Researcher: Which surface of the target does the binder cover? The target is a SAM domain-containing protein from Chlamydomonadales, perhaps one domain of a longer chain, with this sequence: MNVDRAQPHEKLIAALDEYGADLTLFEVADVDTLWRGGYRSVRGLQTATRQGLTAAGLPPGIVDHILALQAVQLF
The binder is a nanobody, numbered straight along its chain, and it starts as: EVQLVESGGGLVQAGGSLRLFCAASGFTVSDYIMAWLRQAPGKRREWVALIFDDGSTLYADSVKDRFTISRDNAKNTVSLQMNSLKPEDTAIYFCARPGPNGDVLWGQGTQVTVSS

Computed backbone of the complex, before any changes:
């Protein structure tokens, strides 16, 4: 049986990878912060705002990286 | 009709500074995300700076701390202050207004050439 506790991080890590994130920039705490803030899917990452990501407690570098991924989609 | 017109490009020596301007007509720049992109010879067009409708900004790593995007709502313009220029910054610079469905309003571009 797969361990249930591992699945939320695996799903979010897969979503970050699908979205094009550089996973080497993320610590375990950053992924946990995203999850607790409700950012759990590609769609959630696409619609995130600077204010929301900052309020969730993400470091500025991670906020900037996620917003840069959004910027690529604009073009 | 809506359009963007860039100006301020030119030849500058490495280490120098240059300020680009983008005049918008037919819409209000503060209602949109506005961007500067650049295309170097033989390379794909890449974004360098964004200013969001709320005034917050975002920069590509290659230009962070050297370039500053700003907007003048009274003149309906977006600017790019480029400091500490390097030969690698040589490109055609485009002002852009991205749209929700991937439709992008582009200016004609302005050439920036940085010599050593």
């Amino acid at each position: 049986m797969n361990v249930d506790r591992a699945q939320p991080h695996e799903k979010l890590i897969a979503a970050l990878d699908e979205y094009g994130a550089d996973l080497t920039l993320f610590e375990v705490a950053d992924v946990d912060t995203l999850w607790r803030g409700g950012y759990r899917s590609v769609r959630g990452l696409q619609t995130a705002t600077r204010q929301g990501l900052t309020a969730a407690g993400l470091p500025p570098g991670i906020v900037d990286h996620i917003l840069a991924l959004q910027a690529v989609q604009l073009f | 009709e809506v359009q963007l017109v860039e100006s301020g490009g030119g030849l500058v020596q490495a280490g120098g500074s240059l300020r680009l301007f983008c005049a918008a007509s037919g819409f209000t720049v503060s209602d949109y995300i506005m961007a500067w992109l650049r295309q170097a010879p033989g390379k794909r067009r890449e974004w360098v700076a964004l200013i969001f409708d709320d005034g917050s900004t975002l920069y590509a790593d290659s230009v962070k701390d050297r370039f500053t995007i700003s907007r003048d709502n009274a003149k309906n313009t977006v600017s790019l202050q480029m400091n500490s220029l390097k030969p690698e910054d040589t490109a055609i610079y485009f002002c852009a207004r991205p749209g929700p469905n991937g439709d992008v309003l582009w200016g004609q571009g302005t050439q920036v050439t940085v010599s050593s």

Modeller: The modelled site is mostly helical. Leu67, Ala68, Ala71, Val72 and Leu74 offer greasy surface, with Phe75 in a loop beside them. Arg43, Arg50, Gln51 and Gln70 add charge and polarity, and Ala48 and Thr49 sit in a loop. Structures and outcomes here are computed, not measured, so experiments could disagree. The starting model doesn't place the nanobody reliably, so its contacts can't be read.

Researcher: The first round is L50V/L58N/V104I. Two changes are in CDR2 and one is in CDR3. Val50 is a shorter greasy residue, Asn58 swaps grease for a polar amide, and Ile104 adds a little bulk. What happens?

Modeller: None of the old residues has a readable contact. The variant underperforms the parent sequence in silico, so the parent stays. Its own placement is no clearer, and the contacts can't say which change matters.

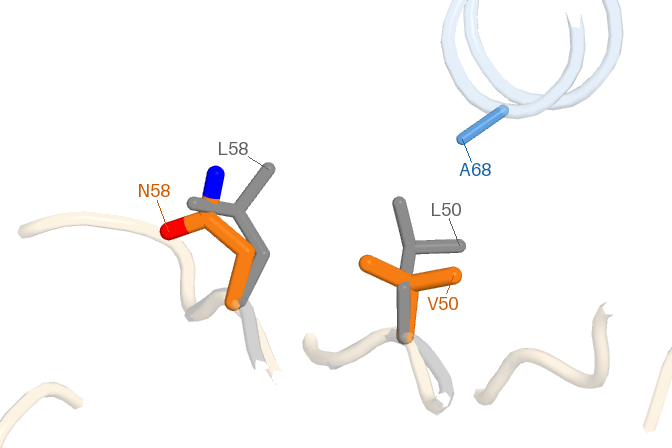
Close-up of L58N and L50V near the target's Ala68, with the old side chains gray, the new ones orange and the target blue. These views use one predicted model apiece and draw its polar contacts as dashes; only those that persist from model to model count as bonds in the text.

Researcher: Next, from the same parent sequence, is S56I/L58M/A96Q. Ser56 becomes greasy, Leu58 becomes a more flexible greasy chain, and Ala96 in CDR3 becomes a longer polar one. Does that help?

Modeller: The old residues again have no dependable contacts. Predicted binding is reduced, and the parent sequence is kept. No trustworthy new contacts appear, so the cause stays open.

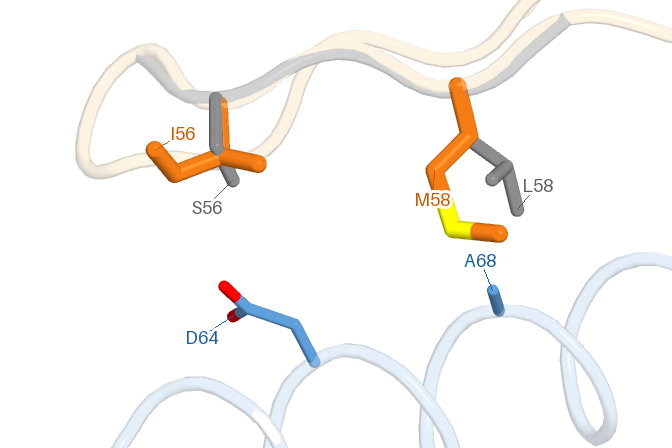
Close-up of L58M and S56I, with the target's Asp64 and Ala68 drawn.

Researcher: What about A35I/L58W/V104E? This enlarges Ala35 in CDR1, puts a broad aromatic ring at 58 and places a negative charge at 104.

Modeller: There is still no reliable starting contact at these positions. The round is predicted to impair binding, and nothing carries forward. The new placement is equally uncertain. A buried acid is often costly, but these models can't show whether Glu104 is buried.

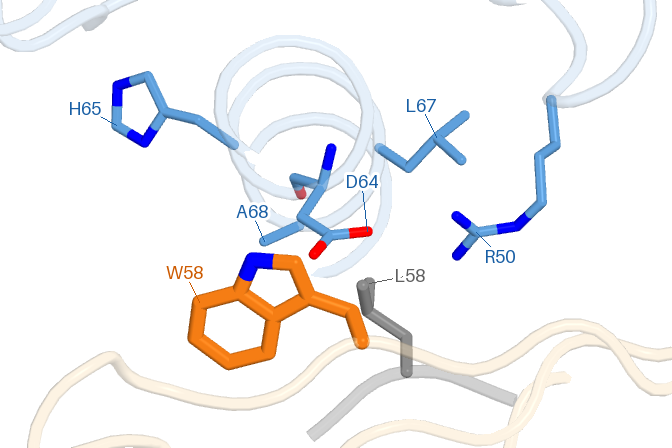
Close-up of L58W, with the target's Arg50, Asp64, His65, Leu67 and Ala68 drawn.

Researcher: Then A35V/L50I/S56M, where all three incoming side chains are greasy. Val35 and Met56 are larger than what they replace, while Ile50 only reshapes a leucine.

Modeller: With no readable contacts beforehand, the ranking is the main evidence, and this variant falls behind the parent sequence in silico. The parent remains. The new model gives no firm contacts either, so extra greasy surface can't be matched to any partner on the target.

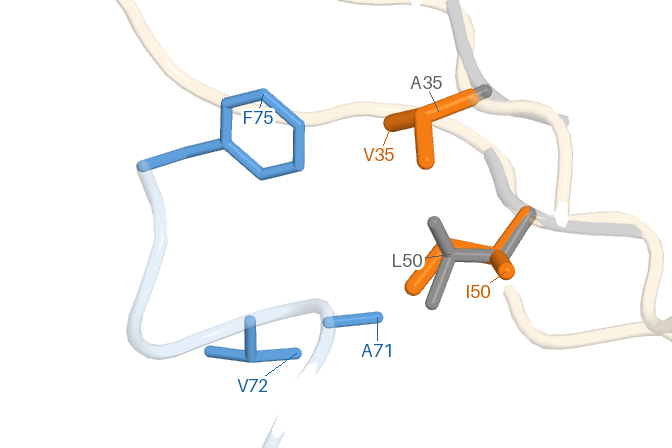
Close-up of L50I and A35V, with the target's Ala71, Val72 and Phe75 drawn.

Researcher: Now S56R/A96V/G102S. Position 56 gains a long positive chain, 96 gains modest greasy bulk, and Gly102 in CDR3 gains a small polar side chain.

Modeller: The old residues' contacts are unresolved. Predicted binding is reduced, so these changes are dropped. The variant's contacts are unresolved too. Replacing a glycine can stiffen a loop, but nothing here isolates that effect.

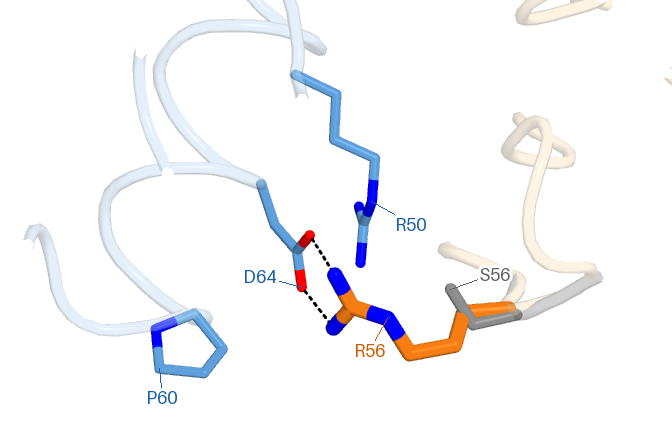
Close-up of S56R, with the target's Arg50, Pro60 and Asp64 drawn.

Researcher: And I33F/L58I/A96F? That brings aromatic rings into CDR1 and CDR3, plus a branched greasy residue at 58.

Modeller: As before, the parent sequence offers no contacts to compare. The variant underperforms it in silico and isn't adopted. Its placement is also unclear, and the contacts leave the result unexplained.

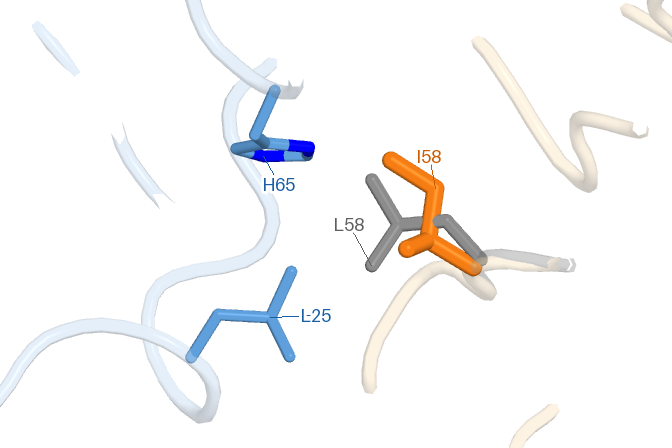
Close-up of L58I, with the target's Leu25 and His65 drawn.

Researcher: The next round is D31S/L50V/P100E. Asp31 in CDR1 loses its charge, Leu50 is shortened, and Pro100 in CDR3 becomes a flexible acid.

Modeller: None of the three has a readable contact beforehand. This variant outperforms the parent sequence in silico, and all three changes carry forward. The nanobody now has a placement clear enough to read. Val50 makes slight contact with the target's Ala71, while Ser31 and Glu100 hold no lasting contact. L50V also appears in the weaker first round, so it can't be credited alone, and the contacts only partly explain the gain.

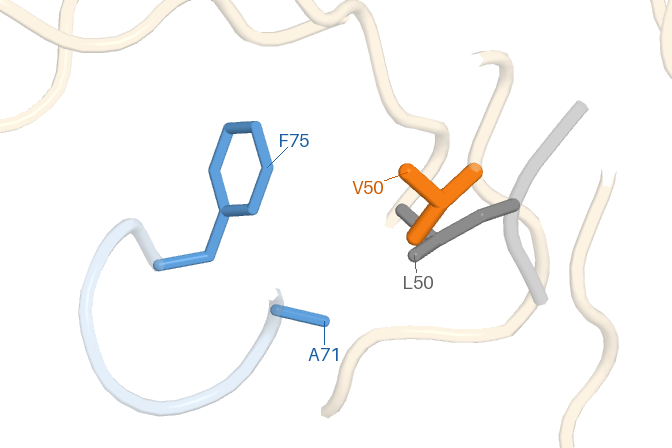
Close-up of L50V, with the target's Ala71 and Phe75 drawn.

Researcher: From this new parent sequence, consider F52R/D53S/V104I. An aromatic ring becomes a positive chain, an acid becomes a small polar residue, and Val104 grows slightly.

Modeller: In the parent, Phe52 lies against the target's Leu67 and Val104 against Phe75, while Asp53 has no lasting contact. The change is predicted to impair binding, so the parent stays. The new placement is too uncertain to show what replaces those contacts, or which change is responsible.

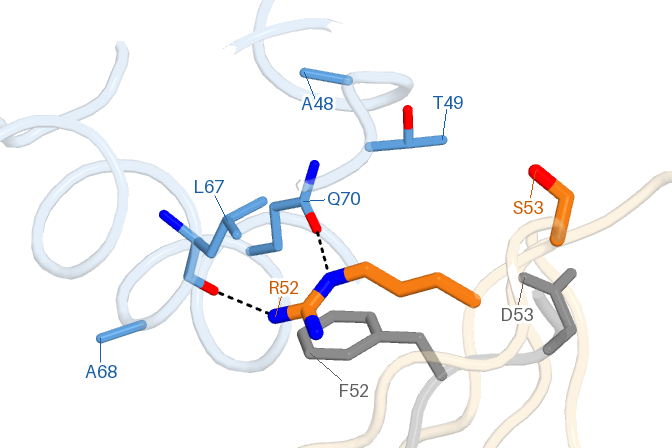
Close-up of F52R and D53S, with the target's Ala48, Thr49, Leu67, Ala68 and Gln70 drawn.

Researcher: What if Asp53 stays and Leu58 changes instead, as F52R/L58N/V104I?

Modeller: Leu58 nestles against the target's Asp64, Leu67 and Ala68, next to Phe52 on Leu67, while Val104 meets Phe75. Predicted binding drops sharply, and the parent sequence is retained. No reliable contacts remain to read. The round puts all three of those contacts at risk together, so it can't single one out.

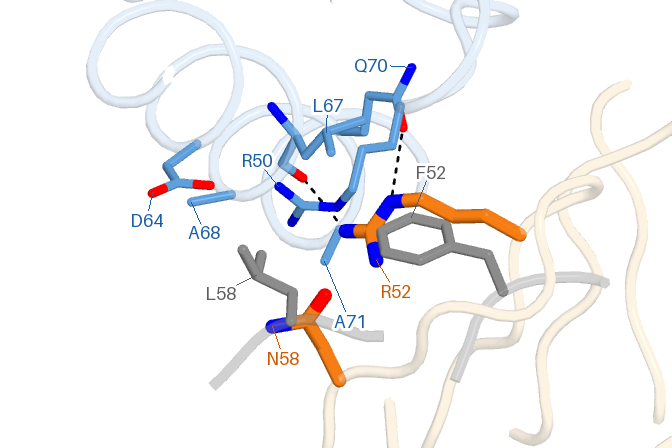
Close-up of F52R and L58N, with the target's Arg50, Asp64, Leu67, Ala68, Gln70 and Ala71 drawn.

Researcher: Now F52R/D53S/L58N, which leaves Val104 alone. All three changes are in CDR2, and the old contacts are those you just described.

Modeller: Predicted binding is greatly improved, and all three changes join the parent sequence. Arg52 still packs against the target's Leu67, and its side chain now hydrogen-bonds to Leu67's backbone and to Gln70. Ser53 lightly meets Thr49, and Asn58 keeps only a light touch on Leu67 and Ala68. Elsewhere, Ile33 gains Gln70, Trp47 gains Val72 and Val50 settles more firmly on Ala71, though Thr57 loses a backbone hydrogen bond to Arg50. Arginine's mix of greasy chain and polar end probably suits this spot, but the three changes share the credit. V104I is common to both preceding setbacks, which makes it suspect without proving it harmful.

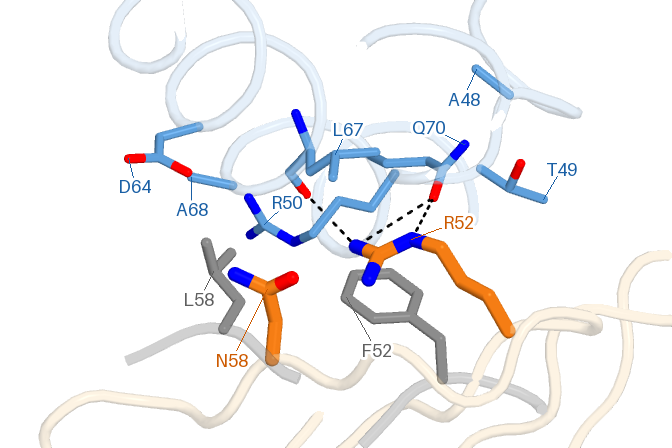
Close-up of F52R and L58N, with the target's Ala48, Thr49, Arg50, Asp64, Leu67, Ala68 and Gln70 drawn.

Researcher: On that parent sequence, try R52M/S53T/S56T. Met52 is long but uncharged, and the two threonines each add a methyl group.

Modeller: Arg52 has the Leu67 and Gln70 contacts just described, Ser53 lightly meets Thr49, and Ser56 rests on the target's Arg50. The variant falls far behind in silico, so the parent stays. Its placement is no longer dependable. One likely factor is that methionine can't replace arginine's side-chain hydrogen bonds, though the threonines may also contribute.

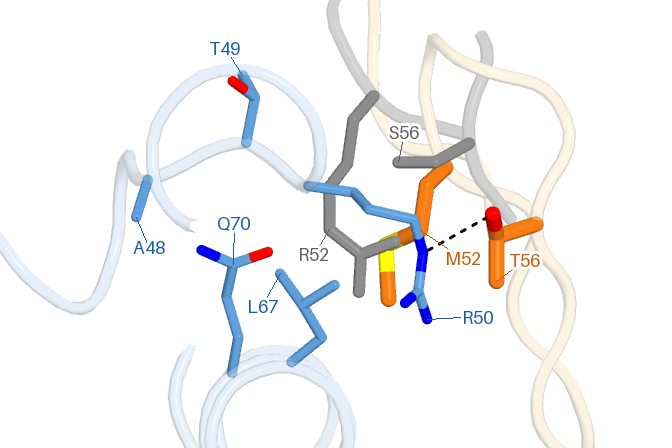
Close-up of R52M and S56T, with the target's Ala48, Thr49, Arg50, Leu67 and Gln70 drawn.

Researcher: Next is D54K/S56D/P98Y. It reverses the charge at 54, adds an acid at 56 and puts a large aromatic ring at 98 in CDR3.

Modeller: Asp54 packs against the target's Thr49 and Gln51, and its side chain hydrogen-bonds to the backbone of Arg50 and Gln51. Ser56 rests on Arg50, and Pro98 on Leu74 and Phe75. The round is predicted to impair binding severely, and nothing is kept. No trustworthy contacts replace the old ones. Lys54 probably repels nearby Arg50, since both are positive, but the other changes could matter too.

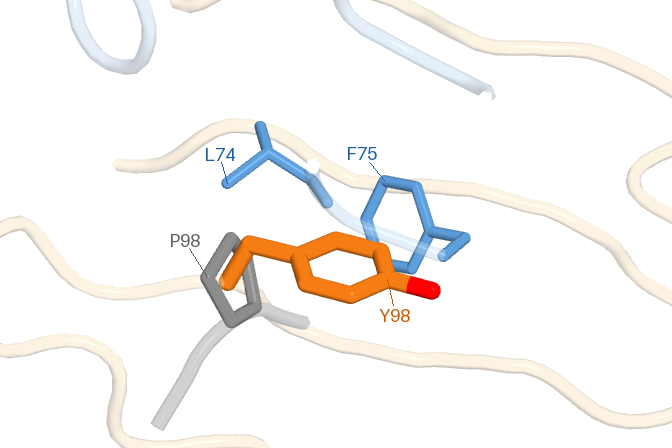
Close-up of P98Y, with the target's Leu74 and Phe75 drawn.

Researcher: How about R52F/E100P/V104P? This restores the original residues at 52 and 100 and puts a rigid proline at 104.

Modeller: Arg52 has its packing and hydrogen bonds, Glu100 lightly meets the target's Arg43, and Val104 sits against Phe75. Predicted binding is greatly reduced, so the parent sequence stands. The variant's contacts can't be trusted. Phenylalanine can't make arginine's side-chain hydrogen bonds, which may explain part of the loss.

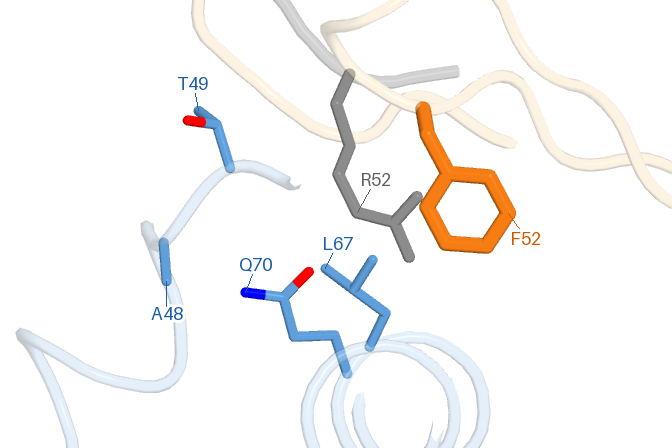
Close-up of R52F, with the target's Ala48, Thr49, Leu67 and Gln70 drawn.

Researcher: And I33V/D54Y/V104P? Ile33 is trimmed, Asp54 becomes a neutral aromatic, and proline appears at 104 again.

Modeller: Ile33 packs on the target's Gln70 and Leu74, Asp54 holds the Thr49 to Gln51 stretch, and Val104 meets Phe75. The variant underperforms by a wide margin in silico and is set aside. It shows no dependable replacement contacts. Losing the negative charge beside Arg50 is a plausible contributor, but not an isolated one.

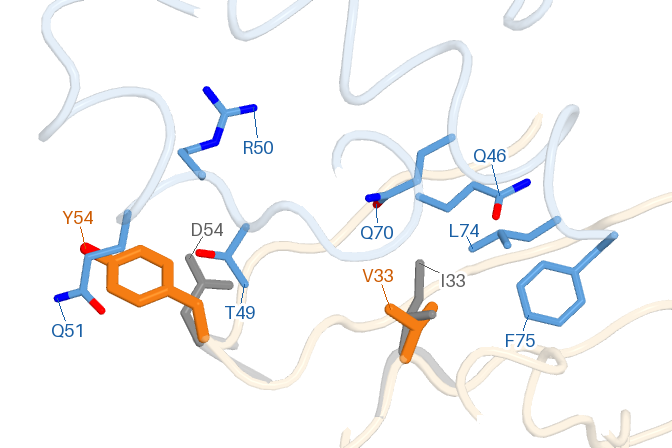
Close-up of D54Y and I33V, with the target's Gln46, Thr49, Arg50, Gln51, Gln70, Leu74 and Phe75 drawn.

Researcher: S53D/N58T/R97K looks gentler. Asp53 returns, Thr58 stays polar, and Lys97 keeps the positive charge in CDR3.

Modeller: The old contacts are all light: Ser53 on the target's Thr49, Asn58 on Leu67 and Ala68, and Arg97 on Phe75. Even so, predicted binding falls heavily, and the parent sequence is unchanged. The new placement is unreliable, and such slight contacts don't explain so large a loss.

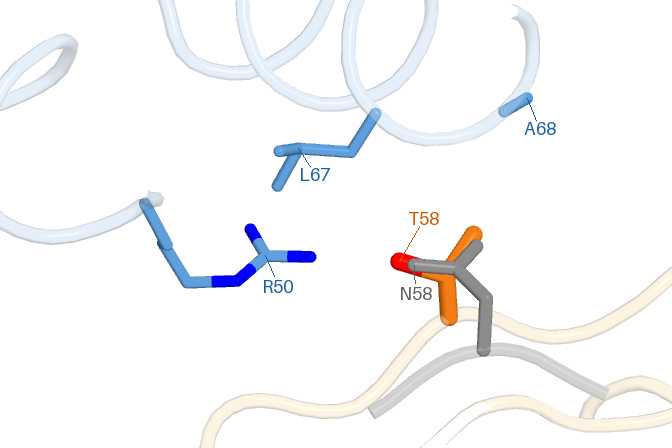
Close-up of N58T, with the target's Arg50, Leu67 and Ala68 drawn.

Researcher: Then I33F/R52S/P98L, which enlarges 33, cuts 52 down to a short polar residue and replaces proline with flexible leucine.

Modeller: Ile33 meets the target's Gln70 and Leu74, Arg52 holds Leu67 and Gln70, and Pro98 packs on Leu74 and Phe75. The round is predicted to impair binding badly, so the parent remains. No new contacts can be read with confidence. Serine is probably too short to recover arginine's reach, though the other two changes also disturb contact positions.

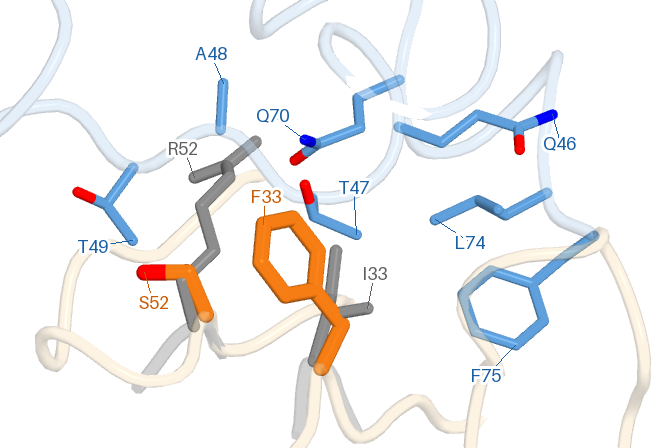
Close-up of I33F and R52S, with the target's Gln46, Thr47, Ala48, Thr49, Gln70, Leu74 and Phe75 drawn.

Researcher: Which sequence is best overall, then?

Modeller: It is the parent sequence carrying D31S/L50V/P100E and F52R/D53S/L58N. It far outperforms the starting design in silico, with moderate confidence in its modelled interface: EVQLVESGGGLVQAGGSLRLFCAASGFTVSSYIMAWLRQAPGKRREWVAVIRSDGSTNYADSVKDRFTISRDNAKNTVSLQMNSLKPEDTAIYFCARPGENGDVLWGQGTQVTVSS

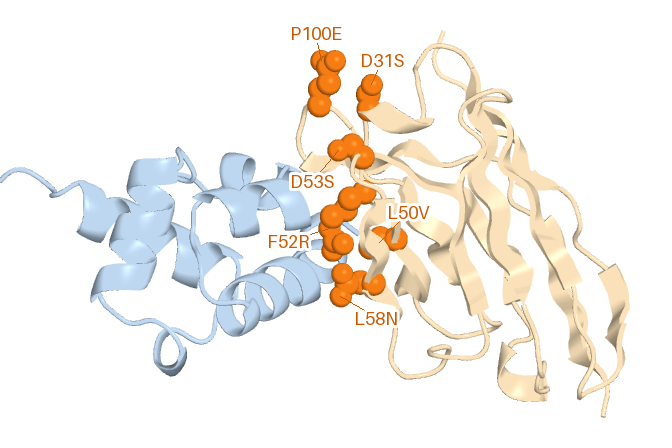
The whole final complex, with the target pale blue, the binder pale orange and the side chains that differ from the start shown as orange spheres.

Researcher: What does this target want from a binder?

Modeller: The predictions favor a compact greasy patch facing the target's Phe75, built from Ala35, Leu37, Val50, Ala96, Pro98 and Val104. Beside it, Trp47 covers Ala71 and Val72, and Ile33 covers Gln70 and Leu74. Larger residues at 35 and 96 never rank better, nor does any replacement tried at 33, 98 or 104, though each was tested alongside other changes.

At 52, the predictions favor a long side chain that can pack on Leu67 and hydrogen-bond too. Arginine does both, while Met, Phe and Ser all appear in much weaker variants. At 54, an acid suits the stretch around Arg50, and Lys and Tyr both accompany large losses. At 56, small Ser rests on Arg50, and none of its greasy, charged or threonine replacements comes with a gain.

Asn58 deserves more caution. It belongs to the best combination but also to weaker ones, so its value seems to depend on its neighbors. The safest reading is to keep Arg52, Asp54 and the Phe75 patch together, avoid bulk or misplaced charge there, and test changes singly, because combined changes hide which one matters.